# Nanobody variants against a thioredoxin-dependent peroxiredoxin

The target was a thioredoxin-dependent peroxiredoxin from Alphaproteobacteria.

Target sequence: MREGLRLPSVELPATTGGSIDLSTLEERALLVLYPWTGRPGTPNPPRWDDIPGAHGSTPELEGFRDSAERFENAGIAIFGLSRQDTAWQRELAERLSLSFPLLSDVDDKLWPALGAPTFETGGEIYLKRATLLVENGQVAAVFADIADPAGHATDLLQRLLG

Starting nanobody, numbered sequentially along the chain: QVQLVETGGGLVQPGGSLRLSCTASGFTSRIITEYWVRQAPGKGLEWLSGIKPDGGRTSYARSVKGRFTISRDNAKNTLYLQMNSLQPDDTAVYFCVKLVYGREKKEVDYYWGQGTQVTVSS

A model of the two together, with the target as the first chain:
Amino acid sequence: MREGLRLPSVELPATTGGSIDLSTLEERALLVLYPWTGRPGTPNPPRWDDIPGAHGSTPELEGFRDSAERFENAGIAIFGLSRQDTAWQRELAERLSLSFPLLSDVDDKLWPALGAPTFETGGEIYLKRATLLVENGQVAAVFADIADPAGHATDLLQRLLG
Amino acid sequence: QVQLVETGGGLVQPGGSLRLSCTASGFTSRIITEYWVRQAPGKGLEWLSGIKPDGGRTSYARSVKGRFTISRDNAKNTLYLQMNSLQPDDTAVYFCVKLVYGREKKEVDYYWGQGTQVTVSS
């Protein structure tokens, strides 16, 4: 993933209904890549505790939910992205009352063109945690190595608006 | 080392058909997905269609659904895109893409062909 990379024109299913093509957005957006979110009573993927950065997607998304109005007031939209399907993502979006869409890349349309790094466990591939600032259909900034997923949204507010 | 070669492009009249082929050379141990993309003059890449190896799940962009059909021939290691009802807006360079997982390096490898030109014009 690099600054200046042009997003391909792809349509991704969204938890808010329909599909979204990020390459056509006129406003700035954060694309929040996350590995996986669980559900109450559902086991984690194999070896999840042993993989650095695998945990933390739910508190990360809660952080963006709690900061969503501040991003909106700054003209910055928020989108989540993972390889989970929309039905799985919708359960979490409803349970957390997310105000922004989660986009499903279960068909592997976007993340490969972004050059998004991954990890593998249990025969499945997961996106590593990162956030992209997208502007005019291009990657304007890359935020990787997120040590504190729960505080990430607040850290971005400071970096972008601060 | 995997290399991809696209063929089957050319000049066609509106309403016509073309079949693109993408032949892979070299071997990969695990394919994640294969797809077709295009790039019209002065525009970004547009994802068109994808196919999964494990069950043949296919998917299509709305712009081509019903007109284009993705398929593959495992014996020939060849990916196809049948394009029907072509219109001037379909004019672009068409690329096949193969996404593979390299078990030895534990990395995702991303291969593009060089592209084949499709021109729809009277």

All structures and shifts in binding described here were computed, and none was checked by experiment.

## 1. S59->D

The change S59->D in the binder's CDR2 improved predicted binding and was carried forward. Serine had rested against target D107. Aspartate formed a salt bridge with target K109, an attraction that apparently outweighed placing a negative charge near D107.

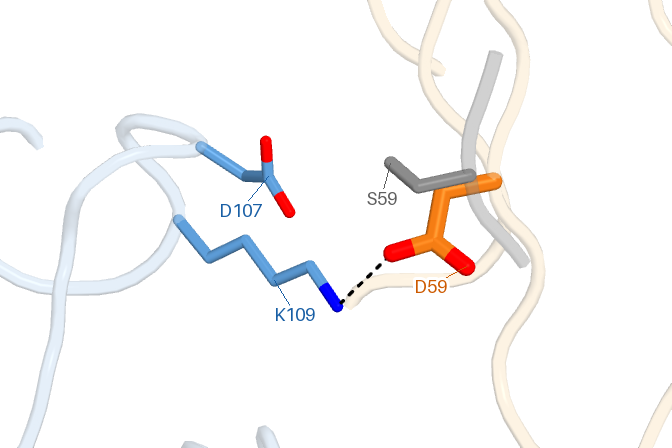
S59->D, with the old side chain in gray, the new one in orange, and target D107 and K109 in blue. Dashes in these pictures mark polar contacts in a single prediction; the description keeps to bonds found in a majority of the models.

## 2. D54->N

With D54->N, also in CDR2, predicted binding was essentially unchanged, and D54 stayed. Neither the acid nor its neutral amide made lasting contact with the target, so this charge seemed to matter little.

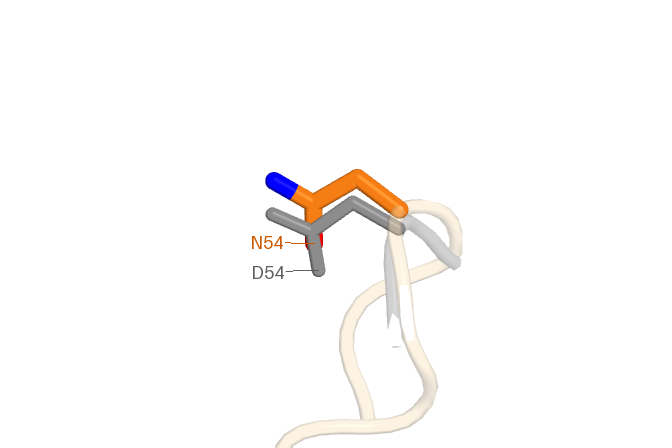
D54->N, with no target residue near enough to be drawn.

## 3. K52->D

Reversing a CDR2 charge with K52->D greatly reduced predicted binding, and lysine was retained. It had lain against target D107 and formed a salt bridge with target D108. The variant could not be placed reliably on the target, but an aspartate facing two acids would probably turn attraction into repulsion.

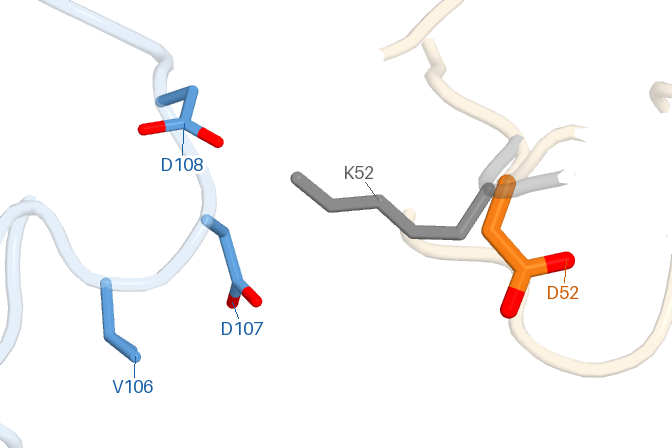
K52->D laid onto the earlier design's pose, beside target V106, D107 and D108.

## 4. T33->R and D59->G

Together, T33->R in CDR1 and D59->G in CDR2 were strongly disfavored by the calculation, and neither was kept. Threonine had only grazed target D108. Arginine formed a salt bridge with it, lay against target D107 and hydrogen-bonded to the backbone of target V106. Meanwhile, binder K52 lost its contacts with both acids, and glycine gave up the bridge to target K109. Arginine may have displaced K52, although this variant could not separate the two changes.

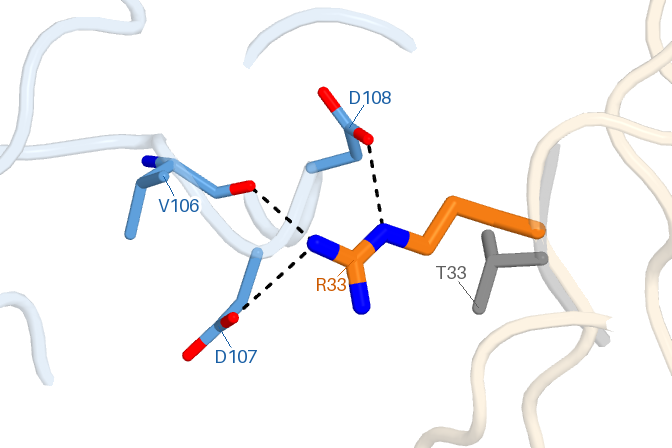
T33->R with target V106, D107 and D108.

## 5. R30->L

After R30->L in CDR1, predicted binding was sharply reduced, so arginine remained. Its hydrogen bond to the backbone of target G123 gave way to glancing leucine contacts with target E120 and I125, while binder T33 settled against target D108. A hydrophobic side chain with so little to bury itself against may have suited this spot poorly.

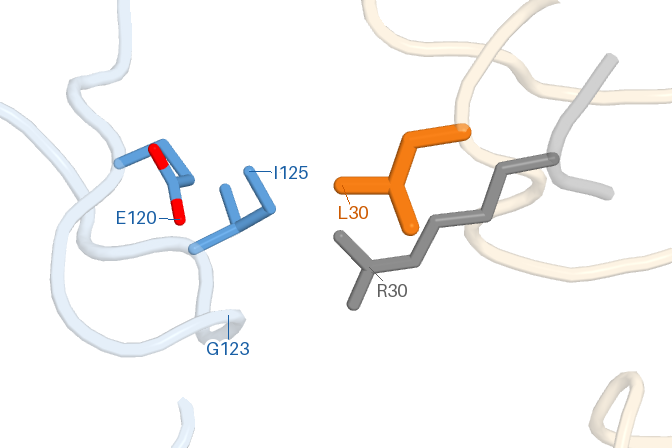
R30->L with target E120, G123 and I125.

## 6. Y35->P

The CDR1 change Y35->P reduced predicted binding and was dropped. Tyrosine had brushed target D108 and P112, whereas proline held no contact, although binder R62 gained one with target E11. Such light tyrosine contacts hardly explained the result. Proline restricts the backbone and lacks an amide hydrogen, so it may have disturbed the local fold.

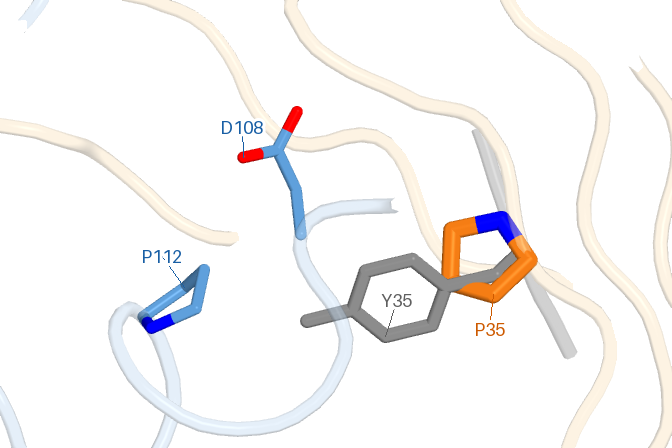
Y35->P with target D108 and P112.

## 7. R30->H

R30->H left predicted binding about level with the best design so far, which kept R30. Histidine lost the hydrogen bond to target G123 and made no stable contact in its place. That bond therefore seemed dispensable, and the earlier penalty more likely came from leucine itself than from the missing arginine.

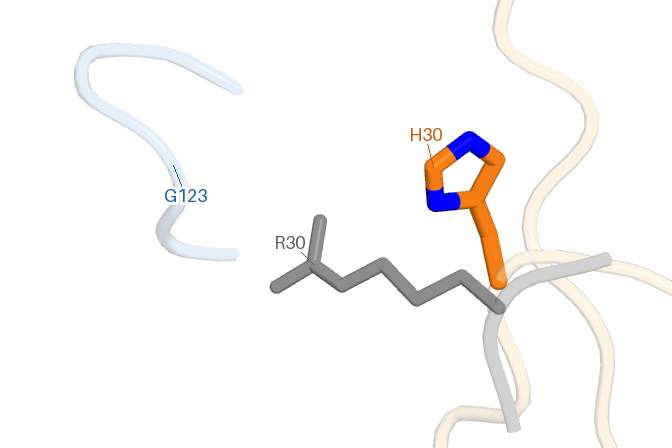
R30->H with target G123.

## 8. Y110->Q

In CDR3, Y110->Q was favored by the calculation and joined the best design so far. Like tyrosine, glutamine sat against target P112 and hydrogen-bonded to its backbone. Elsewhere, binder framework residue L45 gained contact with target P8, and binder Y101 lost contact with target E120. The slimmer side chain may have let the binder seat differently, but the local contacts did not explain the gain.

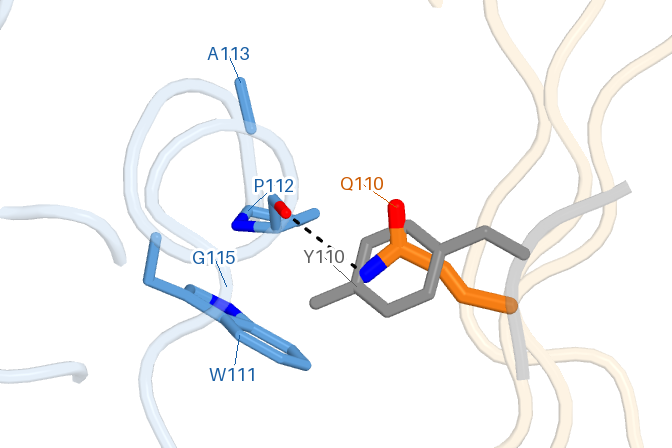
Y110->Q with target W111, P112, A113 and G115.

## 9. R57->Y

With R57->Y in CDR2, predicted binding was reduced, and the variant was set aside. Arginine's salt bridge with target D107 became a hydrogen bond and packing against the same residue. Binder T33 and Y35 gained contacts with target D108 and P112, respectively, without making up the difference. This acidic patch appeared to prefer a positive partner to a neutral hydrogen-bond donor.

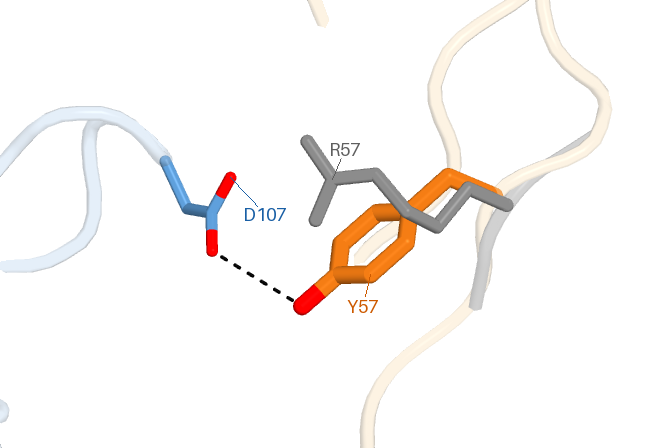
R57->Y with target D107.

## 10. D59->G

On its own, D59->G made no clear difference to predicted binding, so aspartate stayed. Glycine removed both the attraction to target K109 and the repulsion from target D107, effects that may have roughly cancelled. Binder R62 also gained a backbone hydrogen bond with target E11, and binder K52 came near the positive target R83. The result pointed toward T33->R as the main liability in variant 4, though that design had lacked Q110.

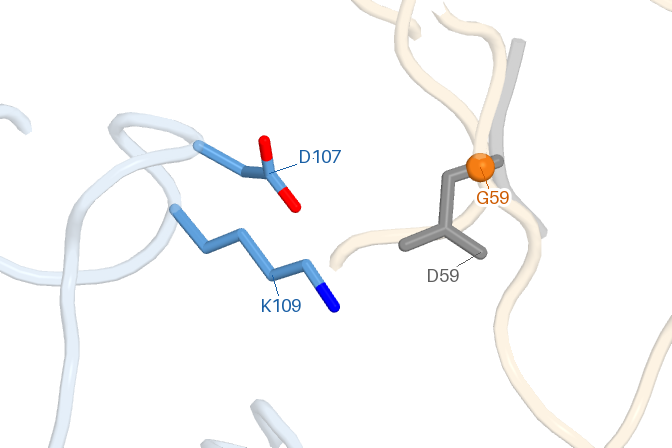
D59->G with target D107 and K109.

## 11. K52->D

K52->D, now made in the design carrying Q110, was again heavily disfavored by the calculation and discarded. Lysine had still been touching target D107 and pairing with target D108, and the aspartate variant had no dependable binding orientation. The repeat supported the inference that these acids repel a negative charge here.

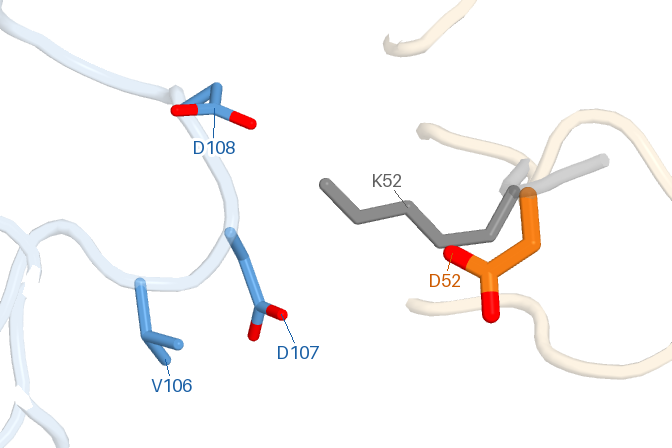
K52->D superimposed on the earlier design's pose, with target V106, D107 and D108.

## 12. D59->F

Introducing an aromatic ring with D59->F caused a large reduction in predicted binding, and the change was not kept. Phenylalanine lay against target D107 and could not pair with target K109. Binder R57 also lost its salt bridge to D107. Since glycine had been tolerated, the likely problem was a bulky nonpolar group crowding the neighboring charge pair.

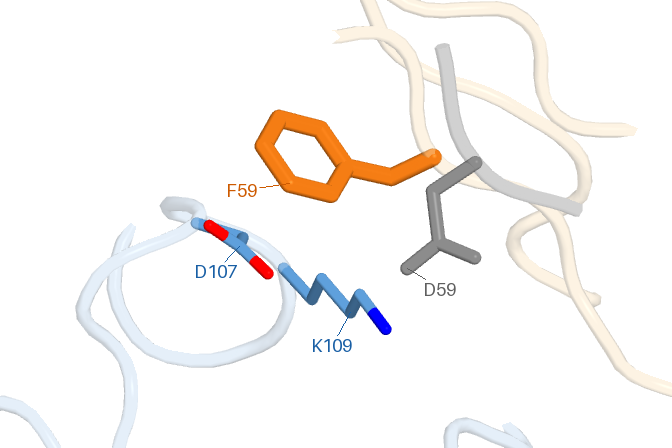
D59->F with target D107 and K109.

## 13. Y35->R and D59->W

Combining Y35->R with D59->W severely reduced predicted binding, and both were dropped. Before the changes, Y35 had lightly touched target D108 and P112, and D59 had paired with target K109. The new complex was too uncertain for its contacts to be read. Tryptophan might have crowded the site as phenylalanine seemed to, but the arginine could also have been responsible.

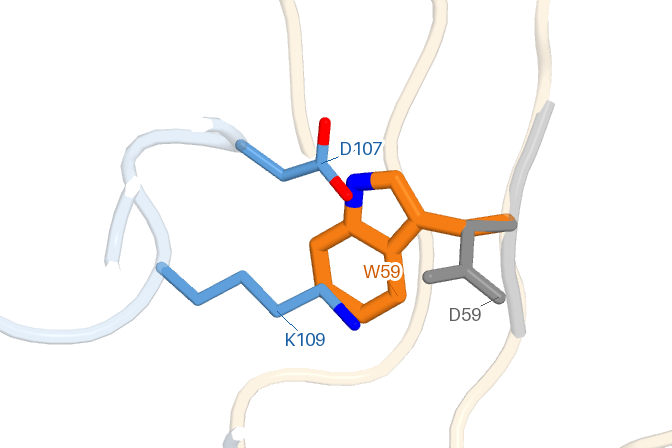
D59->W laid onto the earlier design's pose, with target D107 and K109.

## 14. Y101->G

Removing a CDR3 ring with Y101->G left predicted binding roughly unchanged, and tyrosine was retained. Its contact with target I125 disappeared, while binder R30 gained a salt bridge with target E120. Either the ring contributed little or the new charge pair compensated for it.

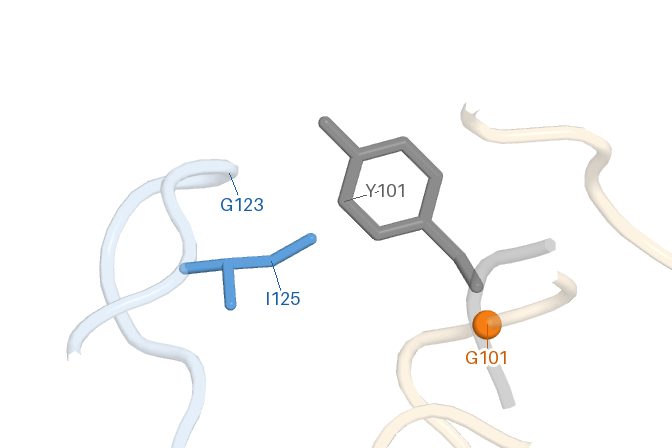
Y101->G with target G123 and I125.

## 15. D59->S and Y101->F

The pair D59->S and Y101->F improved predicted binding, and both entered the best design so far. Phenylalanine preserved tyrosine's contact with target I125, a nonpolar partner suited to a plain ring. The restored serine only skimmed target D107 and K109, with neither aspartate's repulsion nor its salt bridge.

Nearby, binder T33 closed against target D108, and binder K52 gained a hydrogen bond to the backbone of target V106 while approaching target R83. Neither change could be credited alone, particularly as the calculation had preferred aspartate to serine in variant 1.

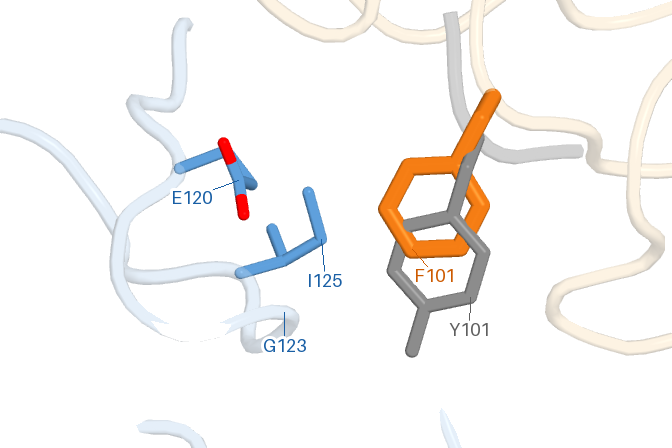
Y101->F with target E120, G123 and I125.

## 16. T33->R

Made alone, T33->R was disfavored by the calculation, and threonine stayed. Where threonine had simply rested on target D108, arginine added a salt bridge to it, contact with target D107, and hydrogen bonds to the backbones of target V106 and D107. However, it also approached the like-charged target R83. Binder K52 lost its bond to V106, and binder W47 lost contact with target V10. As in variant 4, arginine seemed to gain its contacts at the expense of existing ones.

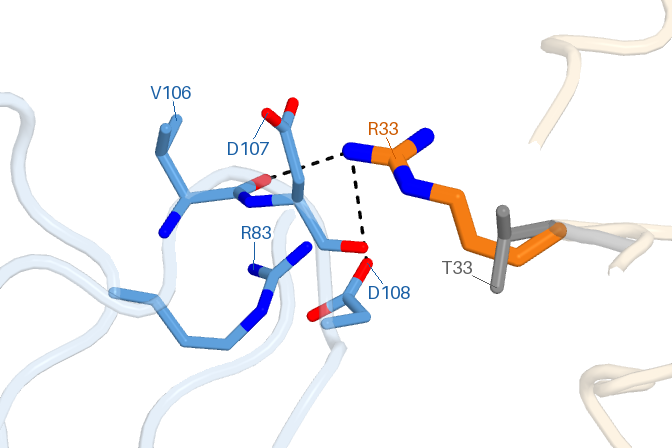
T33->R with target R83, V106, D107 and D108.

## 17. I32->N

I32->N in CDR1 greatly reduced predicted binding and was not carried forward. Isoleucine had made only faint contact with target R83, D108 and I125, and asparagine made none that persisted. Binder T33 also came away from target D108, and binder L99 from target W111. Isoleucine's hydrophobic bulk may have held those residues in place in a way that a polar amide could not.

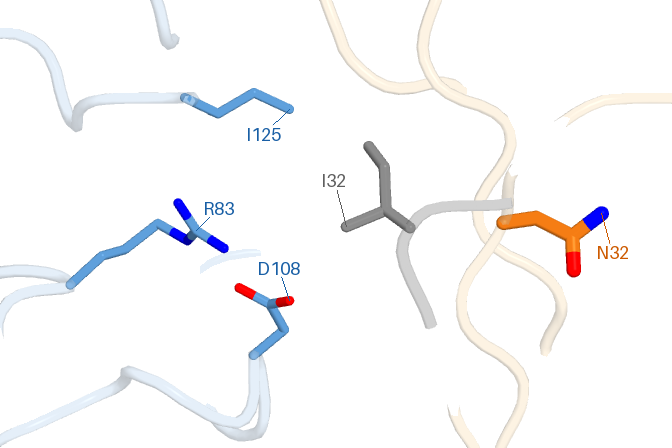
I32->N with target R83, D108 and I125.

## 18. I32->M and L99->I

With I32->M in CDR1 and L99->I in CDR3, predicted binding was reduced, and neither was adopted. Methionine pressed against target D108 and W111, going beyond the light contacts of I32. At binder position 99, leucine had covered target W111 and P112, but isoleucine reached only P112. Either the altered branching or the methionine could have spoiled the fit.

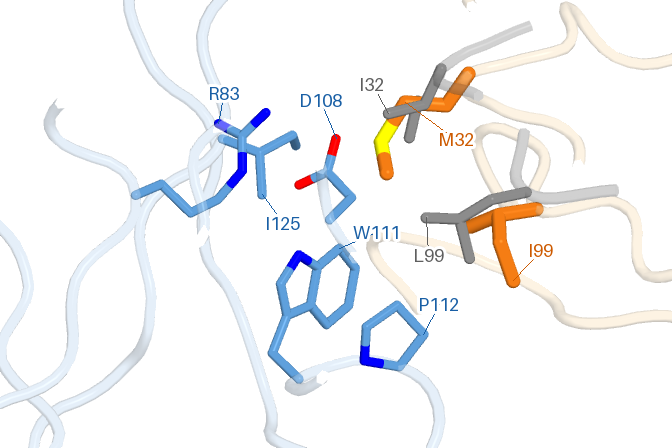
I32->M and L99->I with target R83, D108, W111, P112 and I125.

## The final design

Variant 15 was the best overall, with a confidently modelled interface and greatly improved predicted binding over the start. It carried Y101->F and Y110->Q, position 59 having returned to serine.

Final sequence: QVQLVETGGGLVQPGGSLRLSCTASGFTSRIITEYWVRQAPGKGLEWLSGIKPDGGRTSYARSVKGRFTISRDNAKNTLYLQMNSLQPDDTAVYFCVKLVFGREKKEVDQYWGQGTQVTVSS

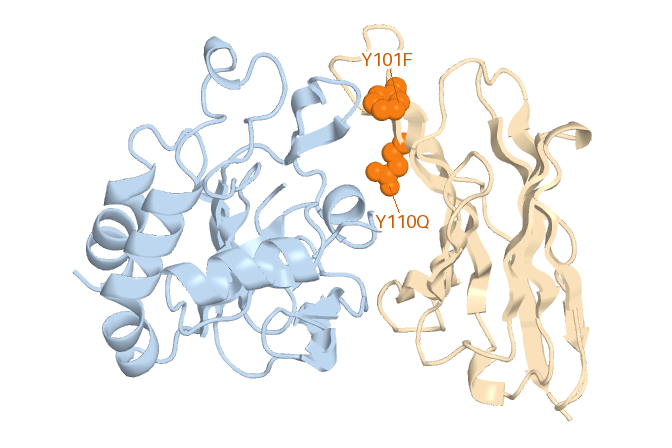
The whole final complex, with the target in pale blue, the binder in pale orange, and side chains that differ from the start as orange spheres.

## What this target wants from a binder

The predictions favored positive side chains facing the target's acidic pair, with binder K52 on D108 and binder R57 on D107. Beside them, threonine was preferred to arginine at binder position 33. Position 59 accepted the small residues serine, aspartate and glycine.

In CDR3, the favored design placed nonpolar L99, F101 and V108 over the surface formed by target W111, P112 and I125, with Q110 hydrogen-bonded to the P112 backbone. Hydrophobic binder I32 appeared to support this arrangement. Binder framework residues L45, E46, W47 and R62 lined target P8 to E11, partly through backbone hydrogen bonds, but were never varied.

The calculations argued against an acid at binder position 52, tyrosine at 57 and a large ring at 59. They also disfavored leucine at 30, asparagine at 32 and proline at 35, even though those positions made little direct contact with the target.